The target is a 4Fe-4S dicluster domain-containing protein from a Candidatus Bathyarchaeota archaeon, with this sequence: MREALMPIAVMVDYKACTGCRLCEIVCSLRNEKEISPTLSRIRVYSFAPGIDVPIVCAQCLKASCIETCPQEALNRDPDTQAVVVNEEKCVGCKLCIEACPAGAIFVDSRRNIVFKCELCGGEPECVKICPVDALSLVKVPFDTRIFARKAEEIARNLSELWALPRGRITHA

The starting design is a minibinder of 78 residues: QARRYNRLLERYGARPTEDSYSLEQLYYFYRRLLGVIRAARYLLRNVDLSPRQRRLLREIIRYRRRSVRAMREIFGFQ

Predicted starting complex, target first:
């Protein structure tokens, strides 16, 4: 019973990501049988050399995407605890995309629906493939919404972290 | 030859489309990894760095070498 109240999500170590894109490749292959950045449910945004930010749904417990959907197309899967899209109910209005604090919900223009990470049924391929272990599947006793941030904010924080202090180059 | 890449495609029943990553785009990401490694090595050899800065640069190299190895295995890049 308590396990139904503990969010399960892919957690990202933003300091470790190298921008290799293997996660996008396996995600789109697993879920769409195509290798495509626009069909991937995890997306790596490159801001500068050494600053690459993977964005994936945080599987928020207090899920803005569920609250805003007028068709009730987004629901929590009782087996995986992932927020899933009912494609038969979705009409492509995109309100959930606007409401997502991470920018982790995408449009499938082929079918006029939205799609997002649903954890691959509990065994995410992106976690398995990451060569630097920047991605991990976690089950935590708090709302994973705290992980949900836009890529630009994360990149700004990484830029400040990676900056070399002035005065490290000496002339002596 | 990208034999592992072809096996990955076959595993999932995938076909390339116009929207697919090309091997040229993936090679670009691979070359970026090499470029960061070269830049970090240059700094380690040529700049008077703090111990913290040295550890950071060595970590940057170590992580990127792991990704380079994986991409070589999967895509056959040199």
């Amino acid at each position: 019973m308590r396990e139904a109240l503990m969010p399960i999500a892919v957690m990202v170590d933003y300091k470790a990501c190298t921008g290799c894109r293997l996660c996008e490749i396996v995600c789109s292959l697993r879920n769409e049988k195509e290798i495509s950045p626009t069909l991937s449910r995890i997306r790596v945004y490159s801001f500068a050399p050494g600053i690459d930010v993977p964005i994936v749904c945080a599987q928020c417990l207090k899920a803005s995407c569920i609250e805003t959907c007028p068709q009730e197309a987004l629901n929590r899967d009782p087996d995986t605890q992932a927020v899933v899209v009912n494609e038969e109910k979705c009409v492509g209005c995109k309100l959930c995309i606007e409401a997502c604090p991470a920018g982790a919900i995408f449009v499938d223009s082929r079918r006029n629906i939205v799609f997002k990470c649903e954890l691959c049924g509990g065994e995410p391929e992106c976690v398995k493939i990451c060569p630097v272990d920047a991605l991990s599947l976690v089950k935590v006793p708090f709302d994973t919404r705290i992980f949900a941030r836009k890529a630009e904010e994360i990149a700004r924080n990484l830029s400040e972290l990676w900056a070399l202090p002035r005065g490290r180059i000496t002339h002596a | 030859q990208a034999r592992r890449y072809n096996r990955l495609l076959e595993r999932y029943g995938a076909r390339p489309t116009e929207d697919s990553y090309s091997l040229e785009q993936l090679y670009y990401f691979y070359r970026r990894l090499l470029g960061v490694i070269r830049a970090a090595r240059y700094l380690l050899r040529n700049v008077d760095l703090s111990p913290r800065q040295r550890r950071l640069l060595r970590e940057i190299i170590r992580y990127r070498r792991r990704s380079v190895r994986a991409m070589r295995e999967i895509f056959g890049f040199q």

The site combines a helical surface (target L22, I25, V26 and L29) with loops around target T18, I35, P49 and V132, and a stretch near the C-terminus that includes W162. The binder meets it with three helices and the loop after helix 1. All structures and binding outcomes here come from computation, and none has been measured.

The first round makes R66M in binder helix 3. The arginine forms a salt bridge with target D133, hydrogen-bonds to the backbone of P131 and rests against V132. With methionine in place, the binder is predicted to match the starting design, which is retained. M66 keeps only the V132 contact, while binder T17 gains a hydrogen bond to target E34. The arginine's polar bonds may add little net benefit, or their loss may be offset.

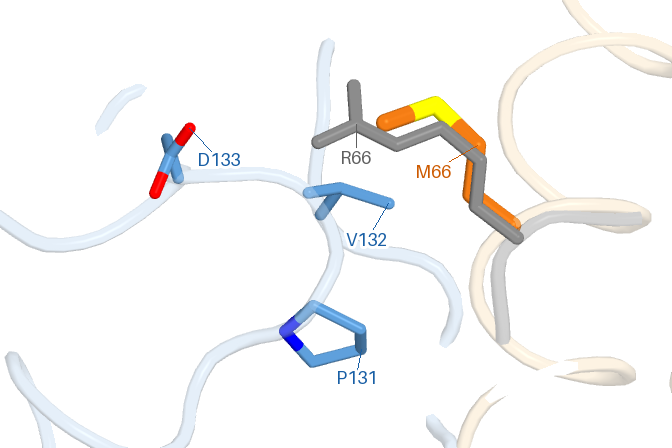
R66M beside target P131, V132 and D133, with the old side chain gray, the new one orange and target residues blue. Here and below, any dashes link polar atoms that lie close in one sampled model; some don't hold up in repeat predictions, and the text doesn't count them.

Next, L33I is examined in helix 2, where the leucine lies against target T18. Predicted binding is enhanced, and this becomes the best design so far. I33 contacts target C20 instead. The two side chains are isomers, so the gain probably reflects shape, with the earlier branch of isoleucine fitting this loop better.

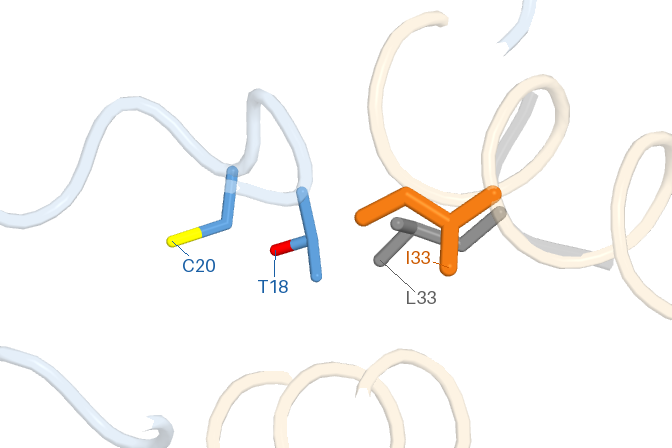
L33I with target T18 and C20.

F75D replaces a helix 3 phenylalanine that covers target L22 and I25. The modelled effect is a large loss relative to the best design so far. No reliable bound arrangement emerges, so the new contacts are unknown. A likely cause is that aspartate gives up nonpolar surface and brings a charge to a hydrophobic patch.

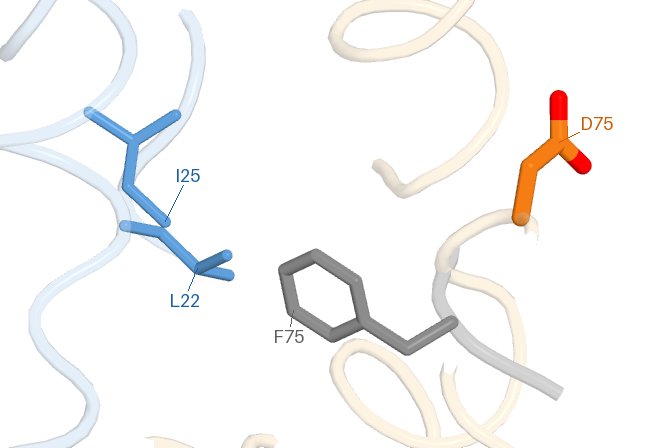
F75D with target L22 and I25.

The following round combines Y12V+D19E+R64H+F75M. Binder Y12 touches target L29, D19 grazes the I35 loop, R64 lies against T18, and F75 covers L22 and I25. The combination is predicted to hurt binding and is dropped. V12 and H64 keep their partners, but M75 only brushes the hydrophobic patch. E19 makes a backbone hydrogen bond to target S36 while approaching the like charge of E34. Poorer packing and repulsion are both plausible, and no single substitution can be blamed.

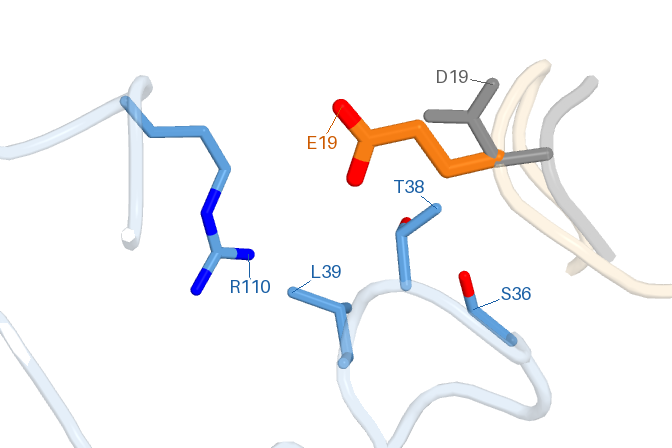
D19E with target S36, T38, L39 and R110.

Y21L alters the binder loop, where the tyrosine contacts target R21, E24, I35 and P37 and hydrogen-bonds to E24. The variant is predicted to outperform the best design so far and replaces it. L21 keeps I35 and P37 and forms a backbone-to-backbone hydrogen bond with I35, although binder S20 loses its hold on that residue. A compact aliphatic side chain may let the two loops settle together more comfortably.

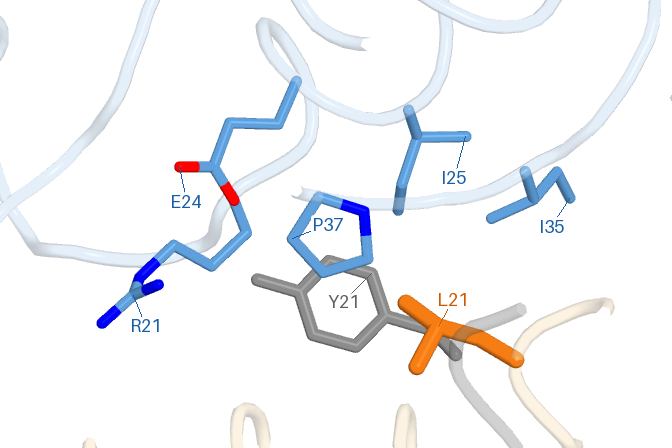
Y21L with target R21, E24, I25, I35 and P37.

L56F is examined in helix 3, at a leucine that rests on target W162. Computed binding is essentially unaffected, and leucine stays. The phenylalanine contacts target L161 instead, apparently trading one hydrophobic partner for another.

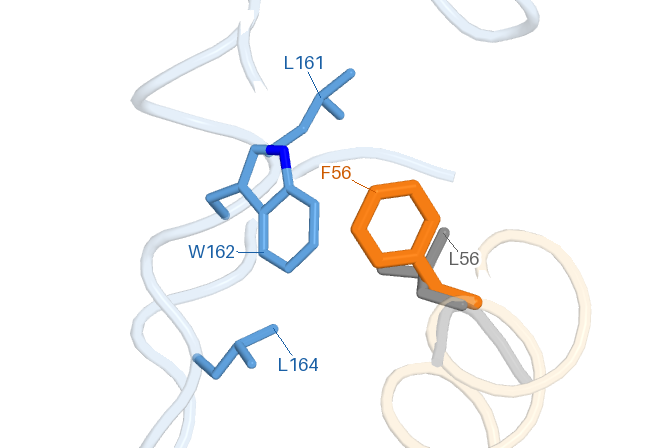
L56F with target L161, W162 and L164.

R32L replaces a helix 2 arginine that forms a salt bridge with target D52 and a hydrogen bond with S46, close to the positive charge of target R21. Predicted engagement falls, and the substitution is discarded. L32 finds no lasting partner. Elsewhere, binder L49 gains target P165 and binder I60 loses W162. The arginine's polar bonds seem to outweigh any repulsion from its neighbour.

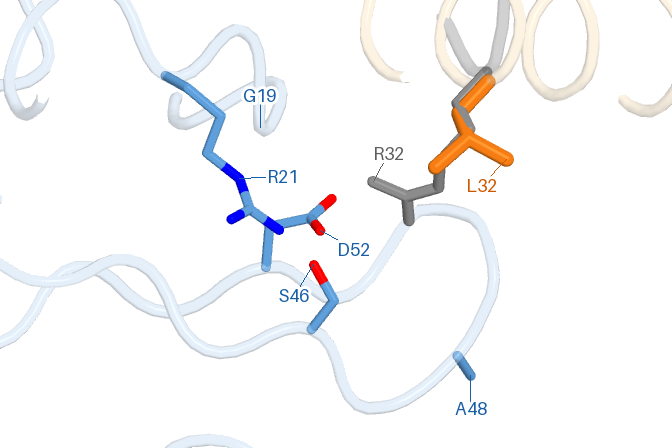
R32L with target G19, R21, S46, A48 and D52.

In Y12K+R31Q, the helix 1 tyrosine lies across target V26, L29, R30 and E125 and hydrogen-bonds to E125, whereas binder R31 has no persistent target contact. The pair is predicted to hurt binding badly and is rejected. K12 retains only L29, Q31 stays out of contact, and binder R52 loses a hydrogen bond to the target L161 backbone. Loss of the broad aromatic face is a plausible cause, though this round cannot separate the two substitutions.

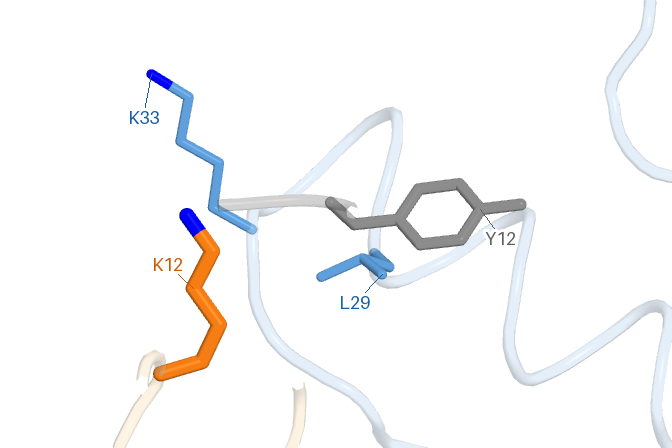
Y12K with target L29 and K33, the old binder superimposed on the new pose.

L9A+R31Q pairs the same helix 2 substitution with one in helix 1, where binder L9 touches target I35. With both in place, the binder is predicted to outperform the best design so far, and both are carried forward. A9 only skims target L29 and I35, and Q31 again has no stable partner, so the contacts do not explain the gain. Because Q31 is tolerated here, Y12K becomes the likelier cause of the previous loss.

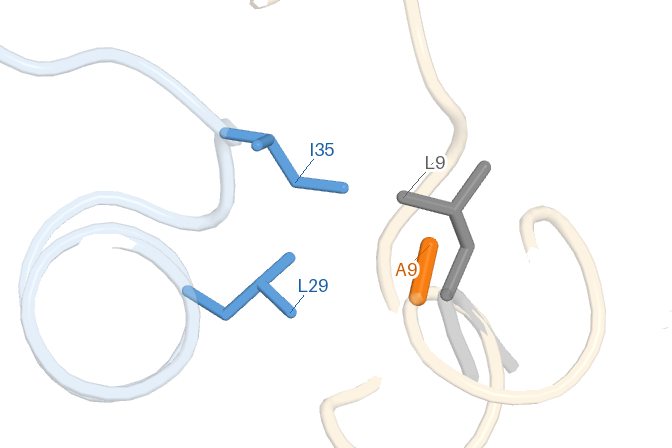
L9A with target L29 and I35.

Q53L+I74V is examined next, one substitution toward each end of helix 3. Binder Q53 lightly touches target A163 and P165, and I74 rests on L22. Predicted binding is greatly diminished, and neither is kept. L53 now contacts target L164, and V74 still reaches L22. The shorter valine may cover it less well, but the contacts do not account for so large a loss or assign it to either position.

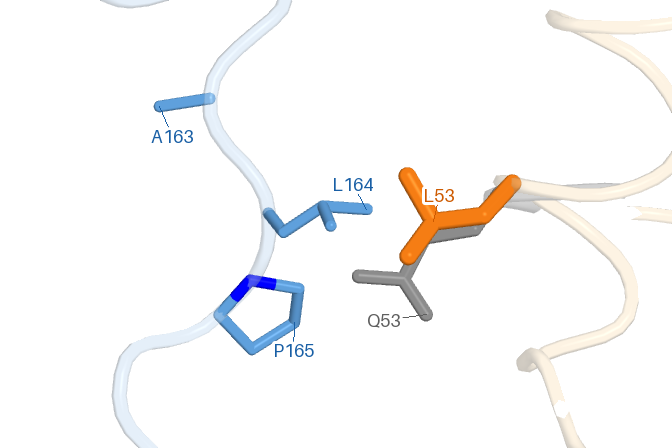
Q53L with target A163, L164 and P165.

L21Y returns tyrosine to the binder loop, replacing the leucine that packs against target I35 and P37 and shares a backbone hydrogen bond with I35. Modelled engagement is reduced, so leucine remains. The tyrosine recovers its contacts with target R21 and E24, including the E24 hydrogen bond, but the backbone bond disappears. Both directions of this exchange suggest that a close fit between the loops matters more than additional side-chain contacts.

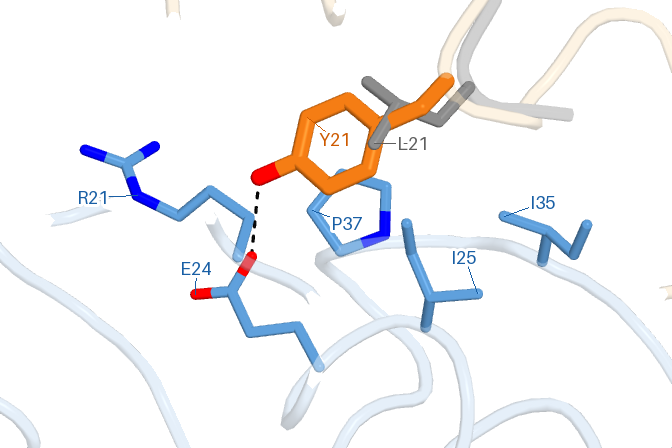
L21Y with target R21, E24, I25, I35 and P37.

R7E+L56I reverses a helix 1 charge that has no regular target partner and changes the leucine on target W162. The pair is predicted to weaken binding sharply and is set aside. E7 remains out of contact and I56 keeps W162. However, binder Y12 loses target V26, binder T17 loses its hydrogen bond to E34, and binder L21 no longer packs against I35. This suggests a disturbance of helix 1 and the following loop.

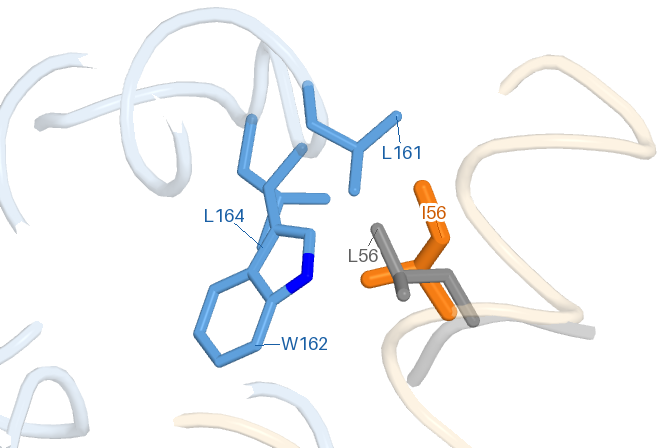
L56I with target L161, W162 and L164.

The next round makes L8F+E24D+A39G+L56I. Binder L8 touches target L29 and L56 touches W162, while binder E24 and A39, in helix 2, have no sustained contacts. The variant is predicted to outperform the best design so far, and all four substitutions are adopted. F8 spreads over target I25, V26, L29 and I129, and I56 reaches L164 as well as W162. G39 grazes target I169, and D24 remains unengaged. Binder Q53 gains a hydrogen bond to the target A163 backbone, while Y12 loses its bond to E125 and F75 loses I25.

Wider hydrophobic coverage is a reasonable explanation, although no one substitution can take the credit. The tolerance of I56 here also points toward R7E as the problem in the preceding round.

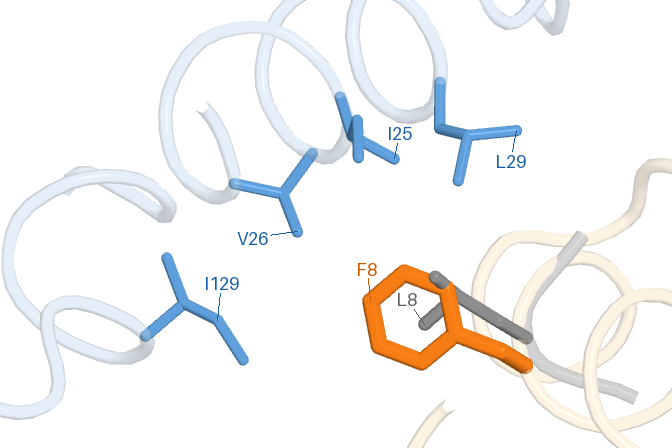
L8F with target I25, V26, L29 and I129.

I60Y is examined in helix 3, where the isoleucine lies against target W162. Computed binding is much diminished, and isoleucine is retained. Y60 keeps W162 and adds packing and a hydrogen bond at the target G50 backbone, but binder L57 loses target L164. The larger ring may wedge the helix away from its neighbouring contacts.

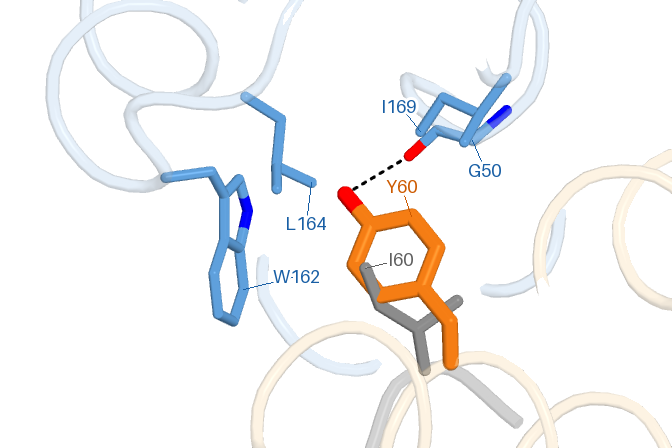
I60Y with target G50, W162, L164 and I169.

Y12F removes the hydroxyl from a binder residue that covers target V26, L29 and E125 and makes a backbone hydrogen bond to K33. Predicted engagement is comparable to that of the best design so far, which keeps its tyrosine. F12 preserves these contacts and also touches target R30. Together with the valine and lysine variants, this suggests that the ring matters more than the hydroxyl.

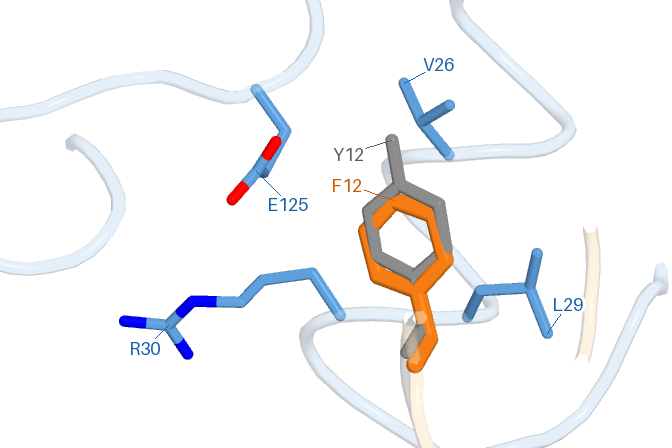
Y12F with target V26, L29, R30 and E125.

L26I changes a helix 2 leucine that rests against target I25. The substitution is predicted to help binding and is kept. I26 has the same partner, so the contacts offer no clear reason, though a subtly better fit is possible.

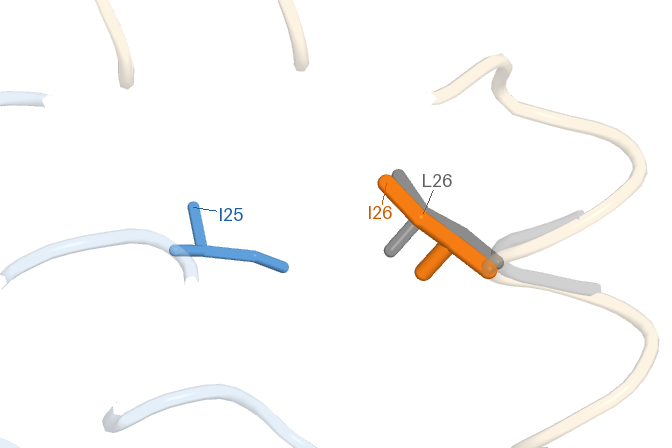
L26I with target I25.

This variant is the best design overall. It carries L8F+L9A+Y21L+E24D+L26I+R31Q+L33I+A39G+L56I and is predicted to bind far better than the starting design, with a confidently modelled interface. Its sequence is: QARRYNRFAERYGARPTEDSLSLDQIYYFYQRILGVIRGARYLLRNVDLSPRQRRILREIIRYRRRSVRAMREIFGFQ

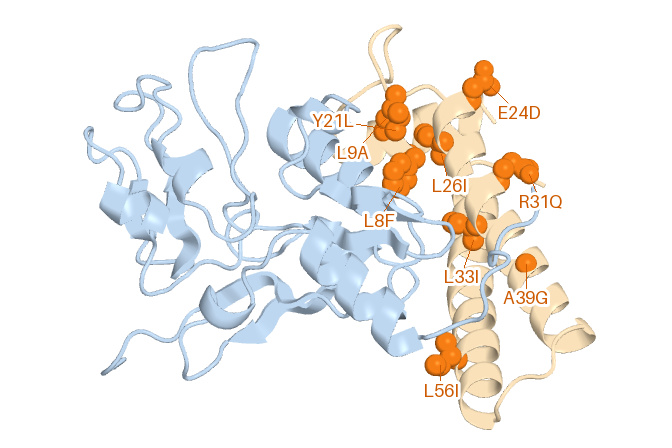
The final complex, with the target pale blue, the binder pale orange and side chains that differ from the start shown as orange spheres.

Against this target, the predictions favor broad hydrophobic coverage of the helical surface. Aromatic rings at binder positions 8 and 12 cover target V26 and L29, and binder I74 and F75 cover L22, although the evidence at positions 8 and 74 comes only from combined substitutions. Elsewhere they favor compact aliphatic side chains: leucine at binder 21 against target I35 and P37, and isoleucine at 26 against I25, at 33 against C20 and at 60 against W162. Binder position 56 accepts several hydrophobic shapes. Among polar contacts, the predictions favor keeping binder R32 paired with target D52 and S46, whereas the salt bridge from binder R66 appears replaceable.

The predictions argue against aspartate at binder 75, tyrosine at 21 or 60, and leucine at 32. With less certainty, they also discourage losing the ring at 12, placing glutamate at 7, and combining Q53L with I74V. An added hydrogen bond is no assurance of stronger predicted binding if the side chain that makes it disturbs the surrounding fit.